# Designing a nanobody against a YgjP-like metallopeptidase

The target is a bacterial YgjP-like metallopeptidase domain-containing protein: MLNAVTKKSIAYWDDADDLRWAVRHWASKINVNLAEIHLRLMTQKWASISTRGRLTLNTELLEVPRHLGEYVIVHELVHLLVPNHGKVFKSFMSAYMPDWEVCDDALKDYVAIAR

The starting nanobody, numbered sequentially rather than by an antibody scheme: QVQLQESGGGLVQAGGSLRLSCAASERILSLRTVGWFRQGPGKEREFAAAILMRRGRTYYADSVKGRFTISRDNDKNTVYLQMNSLKPDDTAVYYCAASRVILLGRYYLPELYDYWGQGTQVTVSS

Folding the sequences together gives this model.
């Protein structure tokens, strides 16, 4: 008897520790080192990362589906490998997260129109 | 189109309390952000409080923090503003506002809210 559907698509974050764990998980998969992980309320951004590996995540990521939050995490971590958004950046994104462009579009449904 | 209706305003003595209600024409969980703004005599509209509807996280202006509490009741399709320790400076028309999106910490900006109620008057006498 086959289970017809794996319902993966609409999971949410439990708490801030869940985000921190996901960051460590993805950093390991991408093989990058993080110096610090910070969570704070940010205006106009979902996240930022420094060249020295200080990752800051917007606490409002807790309000979006888990997969979209993972997209934000992967996007920032790949910047430790590739600083610009050219072809190499996109190749890394597609390798780690094949649906990353769909995630980027979907994330627009969760934020006010920015200037 | 979402319609919002405030109620619960009135006249109250300084030090008193009021609870404002905001009823929504749609399921309130279809709105990601609900906020309260106020406009006192001769002043610009200013932010008071906001609530993120999915998880219930709240934000407050410094001028009301500790005295006002925003909350929700999903069964009644309503958001509340409990106002305690009221002062004459709290005299204003209070507006409920809502957005279908997350505002990324910019809950104090009225231009990011798409839906507005007509307002309810709160008058605090000394």
């Amino acid at each position: 008897m086959l289970n017809a559907v794996t319902k993966k698509s609409i999971a949410y974050w439990d708490d801030a520790d869940d985000l921190r764990w996901a960051v460590r998980h993805w950093a390991s998969k991408i093989n990058v080192n993080l110096a610090e992980i910070h969570l704070r309320l940010m205006t106009q951004k979902w996240a930022s990362i420094s060249t020295r590996g200080r990752l800051t995540l917007n606490t409002e990521l807790l309000e979006v589906p888990r997969h979209l939050g993972e997209y934000v995490i992967v996007h920032e971590l790949v910047h430790l490998l590739v600083p610009n958004h050219g072809k190499v950046f996109k190749s890394f994104m597609s390798a780690y997260m094949p649906d990353w462009e769909v995630c980027d579009d979907a994330l627009k449904d969760y934020v006010a129109i920015a200037r | 189109q979402v319609q919002l209706q405030e109620s619960g305003g009135g006249l109250v003595q300084a030090g008193g309390s009021l609870r404002l209600s905001c009823a929504a024409s749609e399921r309130i969980l279809s709105l990601r952000t609900v906020g309260w703004f106020r406009q006192g005599p001769g002043k610009e509209r200013e932010f008071a409080a906001a609530i993120l509807m999915r998880r219930g996280r709240t934000y407050y202006a410094d001028s009301v923090k500790g005295r006002f509490t925003i909350s929700r009741d999903n069964d009644k399709n309503t958001v509340y503003l409990q106002m305690n320790s009221l002062k004459p400076d709290d005299t204003a028309v209070y507006y409920c506002a809502a957005s279908r999106v997350i505002l990324l910490g910019r809950y104090y900006l009225p231009e990011l809210y798409d839906y507005w109620g007509q307002g309810t008057q709160v008058t605090v006498s000394s």

Every structure and binding effect described here is a computational prediction, not a measurement.

## Design 1

Does swapping the binder's Arg32 to Gln and Tyr59 to Ser do anything to binding? Yes, it is predicted to be far weaker than in the parent, the best design so far. In the parent, Arg32 in CDR1 rests on target Tyr110, and Tyr59 in CDR2 on target Leu41. Shorter side chains may lose both supports, but no reliable pose emerges to confirm this.

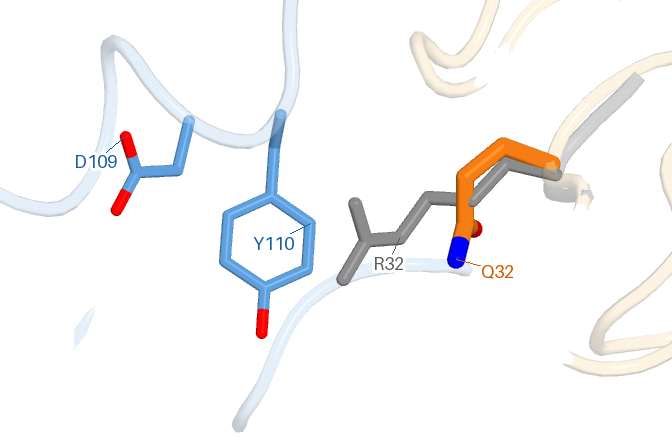
Arg32 to Gln, overlaid on the parent's pose near target Asp109 and Tyr110, with the old side chain gray, the new one orange and target residues blue. Each close-up shows one of several predicted models, with close polar atoms joined by dashes; the text goes by what most predictions agree on, which may be fewer bonds.

## Design 2

Do Arg54 to Asp, Arg55 to Ile and Tyr107 to His reduce affinity? Yes, predicted affinity drops sharply, and the pose becomes uncertain. In the parent, Arg54 touches target Tyr12, while Arg55 hydrogen-bonds to the backbone of target Trp13 and Asp14 and lies against Leu62 and Glu63. Binder Tyr107 has no steady partner. Turning CDR2 more negative beside acidic target residues may contribute.

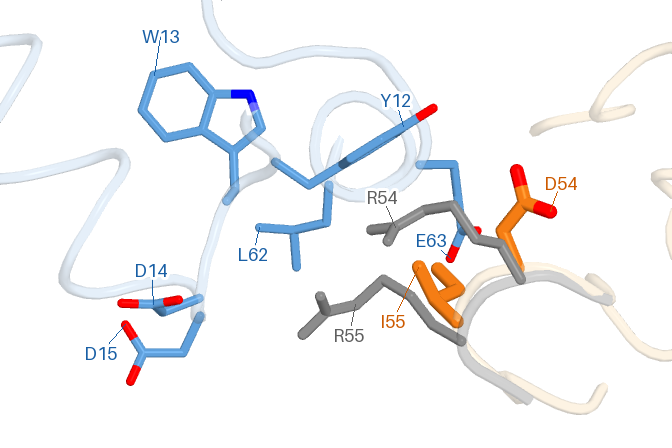
Arg55 to Ile and Arg54 to Asp, overlaid on the parent's pose near target Tyr12, Trp13, Asp14 and Glu63.

## Design 3

If Arg54 to Ser were the only difference from the parent, would binding stay the same? No, it is predicted to fall steeply, with no dependable pose. This lone swap shows that Arg54 matters, perhaps because its long, positive side chain both reaches target Tyr12 and suits the acidic surroundings.

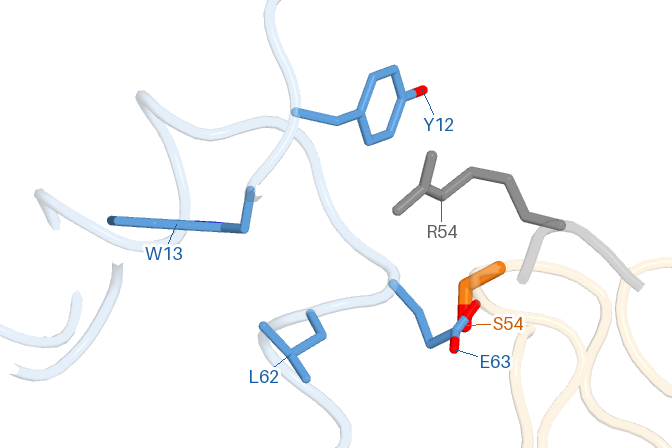
Arg54 to Ser, overlaid on the parent's pose near target Tyr12, Trp13, Leu62 and Glu63.

## Design 4

Is combining Ile102 to Met with Tyr107 to Ile harmful or helpful? Very harmful, the prediction suggests. The parent's Ile102, in CDR3, nestles among target Trp46, Glu60, Glu63 and Tyr110, and its backbone pairs with those of Tyr110 and Ala112. Flexible methionine may fill this site less well, although the pose is uncertain and the Tyr107 swap could share the blame.

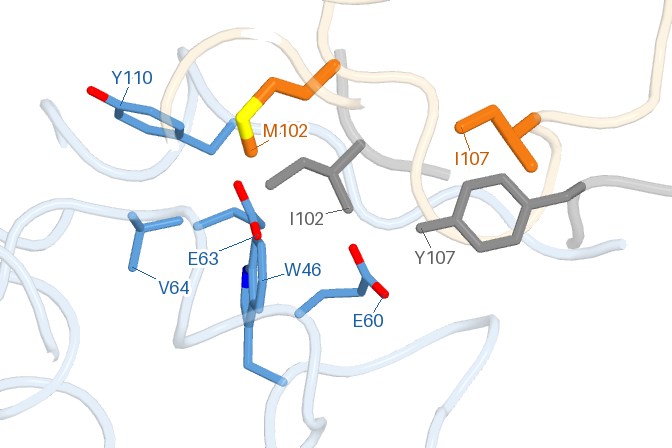
Ile102 to Met and Tyr107 to Ile, with target Trp46, Glu60, Glu63 and Tyr110.

## Design 5

Would Leu52 to Arg hurt how the binder sticks? Yes, it is predicted to hurt. Leu52 lies against target Glu60 and Glu63, so a positive charge looks attractive, yet no convincing pose results. There may be too little room for arginine.

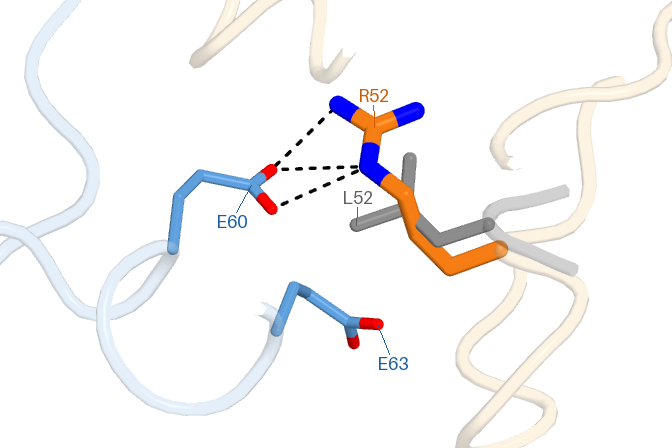
Leu52 to Arg, with target Glu60 and Glu63.

## Design 6

Does Gly105 to Glu change binding at all? Yes, it greatly weakens predicted binding and leaves the pose unresolved. The parent's Gly105 backbone hydrogen-bonds to target Glu60. Glutamate probably crowds this close approach while bringing like charges together.

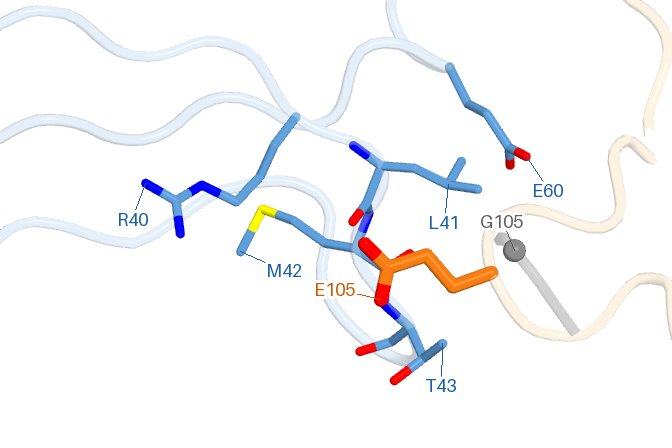
Gly105 to Glu, overlaid on the parent's pose near target Leu41, Met42, Thr43 and Glu60.

## Design 7

Do Arg32 to Leu, Arg55 to Val and Gly105 to Tyr lower affinity? Yes, predicted affinity is far lower, with no trustworthy pose. Hydrophobic side chains replace the arginines that meet target Tyr110 and the Trp13–Asp14 backbone, and a ring replaces the glycine beside target Glu60. That ring fits the crowding explanation, but the swaps cannot be judged separately.

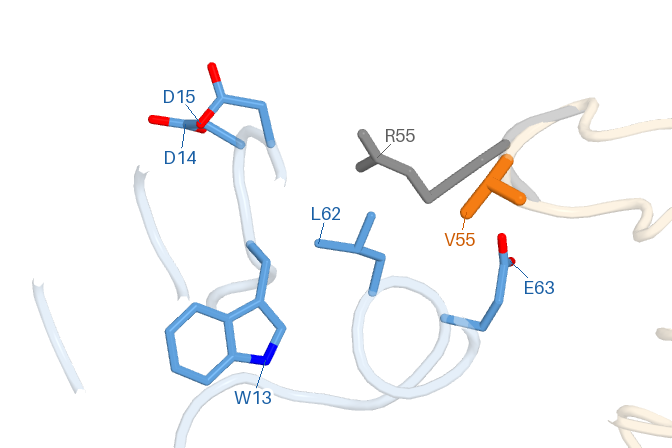
Arg55 to Val, overlaid on the parent's pose near target Trp13, Asp14, Leu62 and Glu63.

## Design 8

With Ile102 to Trp as the only change, would binding hold steady? No, it is predicted to decrease. Tryptophan keeps the backbone bonds and the packing on target Trp46 and Tyr110, but trades Glu60 and Glu63 for Val64 and Pro65. Binder Leu112 gains target Ala112, while binder Arg32 loses target Tyr110. The large ring seems to fit only by shifting the interface.

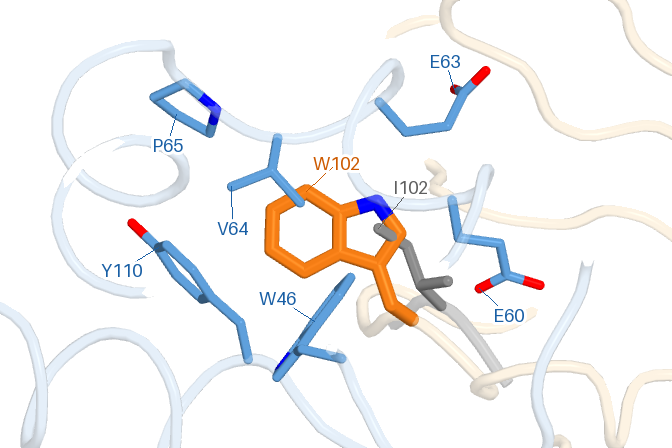
Ile102 to Trp, with target Trp46, Val64, Pro65 and Tyr110.

## Design 9

Are Tyr59 to Lys, Leu104 to Ile and Tyr107 to Trp together harmful or helpful? Strongly harmful, by prediction, and the pose is unsettled. The parent's Leu104 sits against target Gln44, Trp46 and Val111, with its backbone bonded to Glu60. Branching nearer the backbone may disturb that fit, and lysine lacks the ring that covers target Leu41. No single cause is isolated.

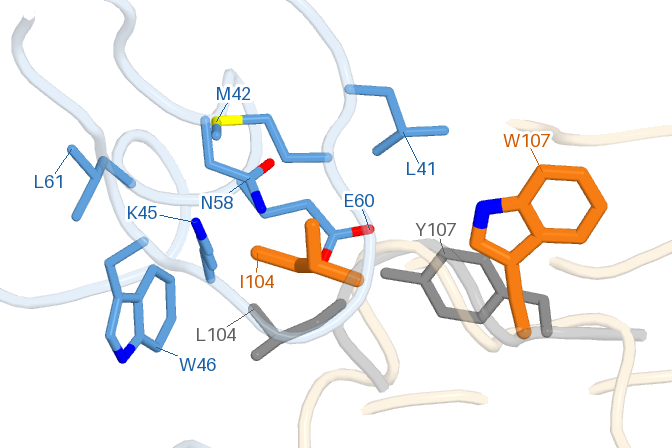
Leu104 to Ile and Tyr107 to Trp, overlaid on the parent's pose near target Leu41, Trp46 and Glu60.

## Design 10

Would Val101 to Asp with Gly105 to Gln hurt binding? Yes, it is predicted to hurt badly, leaving no credible pose. Val101 touches target Tyr110, Val111 and Ala112, a largely nonpolar stretch that may suit a short acid poorly. Glutamine, though neutral, could also crowd binder position 105.

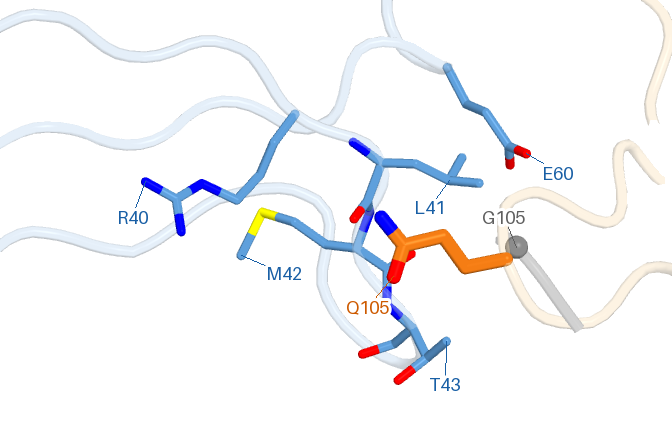
Gly105 to Gln, overlaid on the parent's pose near target Leu41, Met42, Thr43 and Glu60.

## Design 11

Does Val101 to Arg do anything to binding? Yes, it strengthens predicted binding, and this design becomes the parent. Arginine keeps valine's contacts with target Tyr110, Val111 and Ala112, while binder Leu112 now reaches target Ala112 and Ala114. Arginine's hydrocarbon stem can plausibly pack while its charged tip stays exposed. Target Asp109 is nearby, but no salt bridge appears.

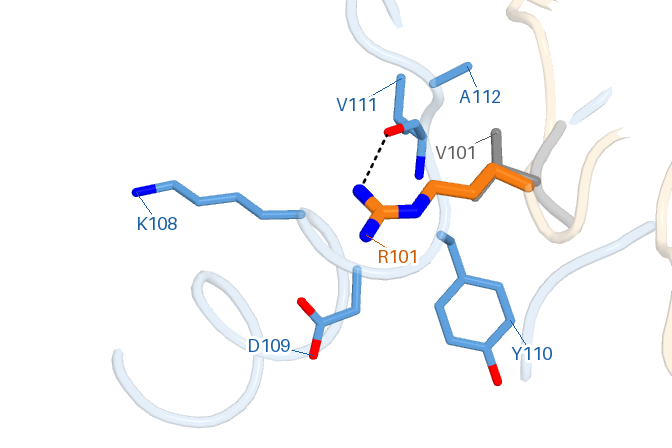
Val101 to Arg, with target Asp109, Tyr110, Val111 and Ala112.

## Design 12

Do Arg32 to Ala, Leu52 to Gly and Leu109 to Asp reduce affinity? Yes, the predicted loss is large, and no firm pose remains. The first two swaps strip away side chains that touch target Tyr110 and Glu63, respectively. Binder Leu109 has no lasting target contact, so any effect there may be indirect. Which swap matters most is unclear.

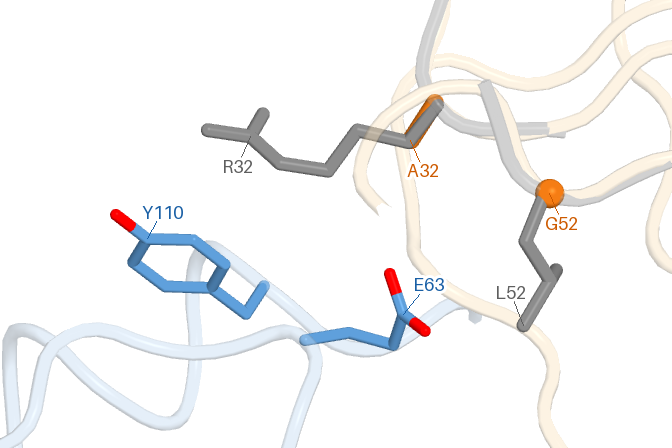
Arg32 to Ala and Leu52 to Gly, overlaid on the parent's pose near target Glu63 and Tyr110.

## Design 13

If Leu52 to Gly, Arg55 to Ser and Tyr107 to Leu were the only differences, would binding remain the same? No, it is predicted to increase, and all three carry forward. Gly52 only grazes target Glu63. Ser55 gives up arginine's bonds to target Trp13 and Asp14, keeps Leu62, and hydrogen-bonds to Glu63 through both side chain and backbone. Leu107 retains the contact with target Leu41 that Tyr107 makes in the current parent.

Binder Arg54 also gains packing and a backbone bond with target Glu63, and binder Arg57 meets target Thr59. Smaller side chains may let CDR2 settle against this helix, though the credit belongs to the set.

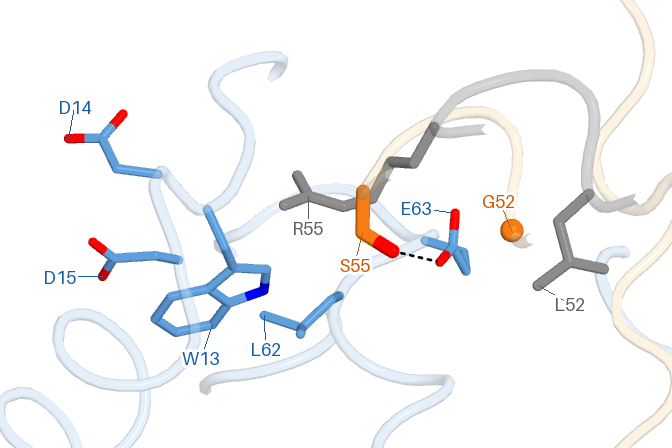
Arg55 to Ser and Leu52 to Gly, with target Trp13, Asp14, Leu62 and Glu63.

## Design 14

Are Met53 to Ile and Arg57 to Ile harmful or helpful? Helpful, according to the prediction, so both join the parent. Where Met53 only brushes target Glu63, Ile53 forms a backbone hydrogen bond to it. Ile57 keeps target Thr59 but loses Leu62, and binder Arg54 stops packing on Glu63. Branched isoleucines may steady CDR2, but neither is tested alone.

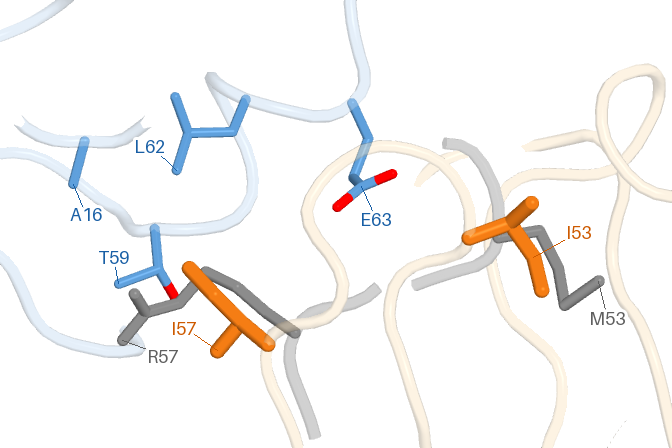
Arg57 to Ile and Met53 to Ile, with target Thr59, Leu62 and Glu63.

## Design 15

Would Tyr59 to Phe, Ile102 to Ser and Arg106 to Thr hurt binding? Yes, severely in the prediction, with no reliable pose. Phenylalanine lacks the hydroxyl for Tyr59's hydrogen bond to target Thr59. Serine is probably too small for the site between target Trp46 and Tyr110. Threonine is unlikely to match Arg106, which lies on target Gln44 and bonds to the Ala112 backbone. Any of these could contribute.

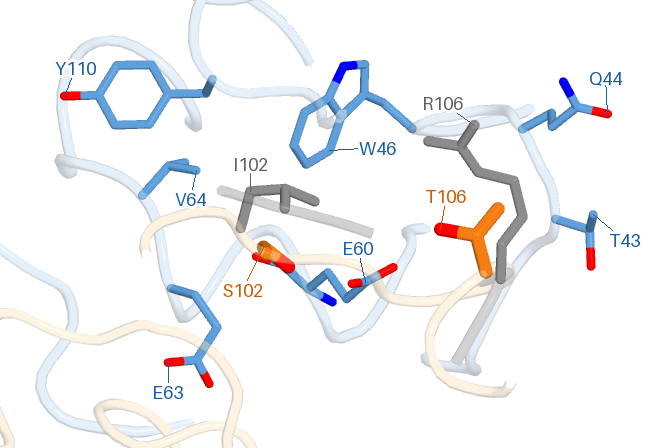
Ile102 to Ser and Arg106 to Thr, overlaid on the parent's pose near target Gln44, Trp46 and Tyr110.

## Design 16

Do Ile53 to Leu and Leu104 to Ile affect binding at all? Yes, they weaken predicted binding greatly. Yet Leu53 keeps its backbone bond to target Glu63, and Ile104 keeps leucine's partners while adding target Thr43. Elsewhere, binder Ile57 leaves target Thr59, and binder Arg106 loses its bond to target Ala112. These changes do not fully explain so large a drop.

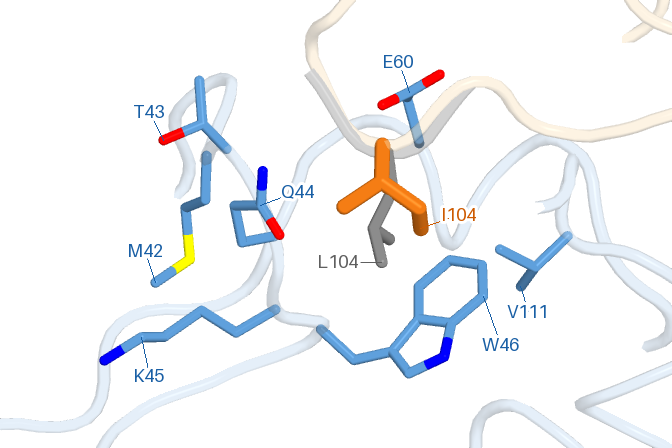
Leu104 to Ile, with target Thr43, Gln44, Trp46, Glu60 and Val111.

## Design 17

Do Arg54 to Tyr and Tyr59 to Arg reduce affinity? Yes, predicted affinity falls a long way. Tyr54 holds neither of arginine's target partners, Tyr12 and Glu63. Arg59 gains a salt bridge to target Glu63 but abandons Leu41 and Thr59. Binder Ile57 also loses target Thr59, and binder Leu103 and Leu104 lose backbone bonds to target Glu60 and Gln44, respectively. One salt bridge apparently cannot offset these losses.

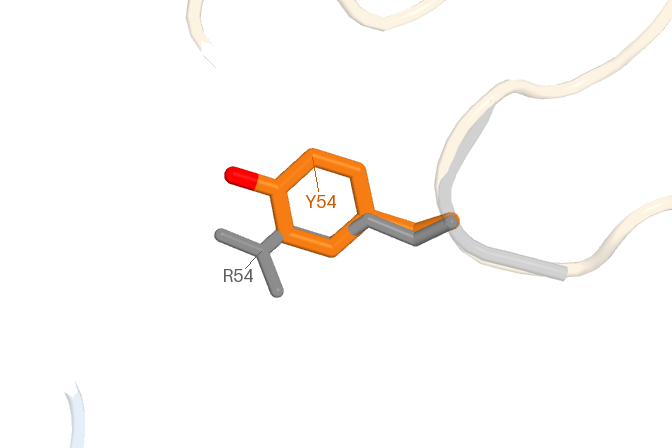
Arg54 to Tyr, with the old binder overlaid on the new pose and no target residue close enough to draw.

## What this target wants from a binder

The best overall is design 14, with a confidently modelled interface and predicted binding far better than at the start: QVQLQESGGGLVQAGGSLRLSCAASERILSLRTVGWFRQGPGKEREFAAAIGIRSGITYYADSVKGRFTISRDNDKNTVYLQMNSLKPDDTAVYYCAASRRILLGRLYLPELYDYWGQGTQVTVSS

It carries Leu52 to Gly, Met53 to Ile, Arg55 to Ser, Arg57 to Ile, Val101 to Arg and Tyr107 to Leu.

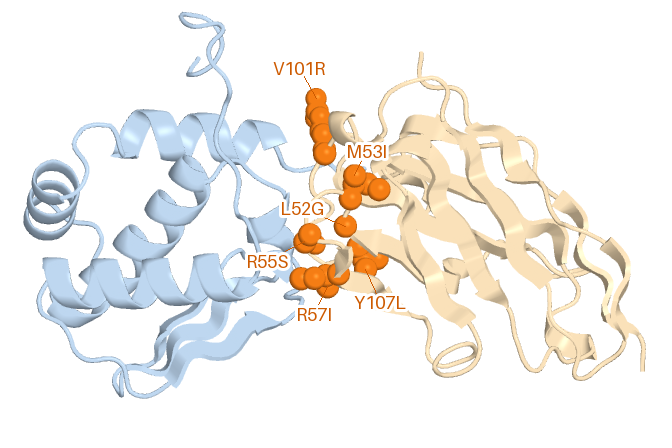
The final complex, with the target pale blue, the binder pale orange and side chains that differ from the start as orange spheres.

The predictions favor a CDR3 with medium-sized hydrophobic side chains, Ile102 and Leu104, against target Trp46, Tyr110 and Val111. The backbone of binder residues 103 to 105 bonds to target Glu60, with glycine preferred at 105. Binder Arg101 outperforms valine along target Tyr110 to Ala112.

In CDR2, they favor small residues at 52 and 55 and isoleucines at 53 and 57, each supported only in combination. Target Glu63 takes hydrogen bonds from the binder's backbone at 53 to 55 and from the Ser55 hydroxyl. Binder Arg54 is worth keeping against target Tyr12. So, less certainly, are binder Arg32 against target Tyr110 and binder Tyr59 against target Leu41 and Thr59.

The predictions discourage shortening Arg54, enlarging Ile102, adding a side chain at Gly105, or placing arginine at binder position 52 simply because the target is acidic there.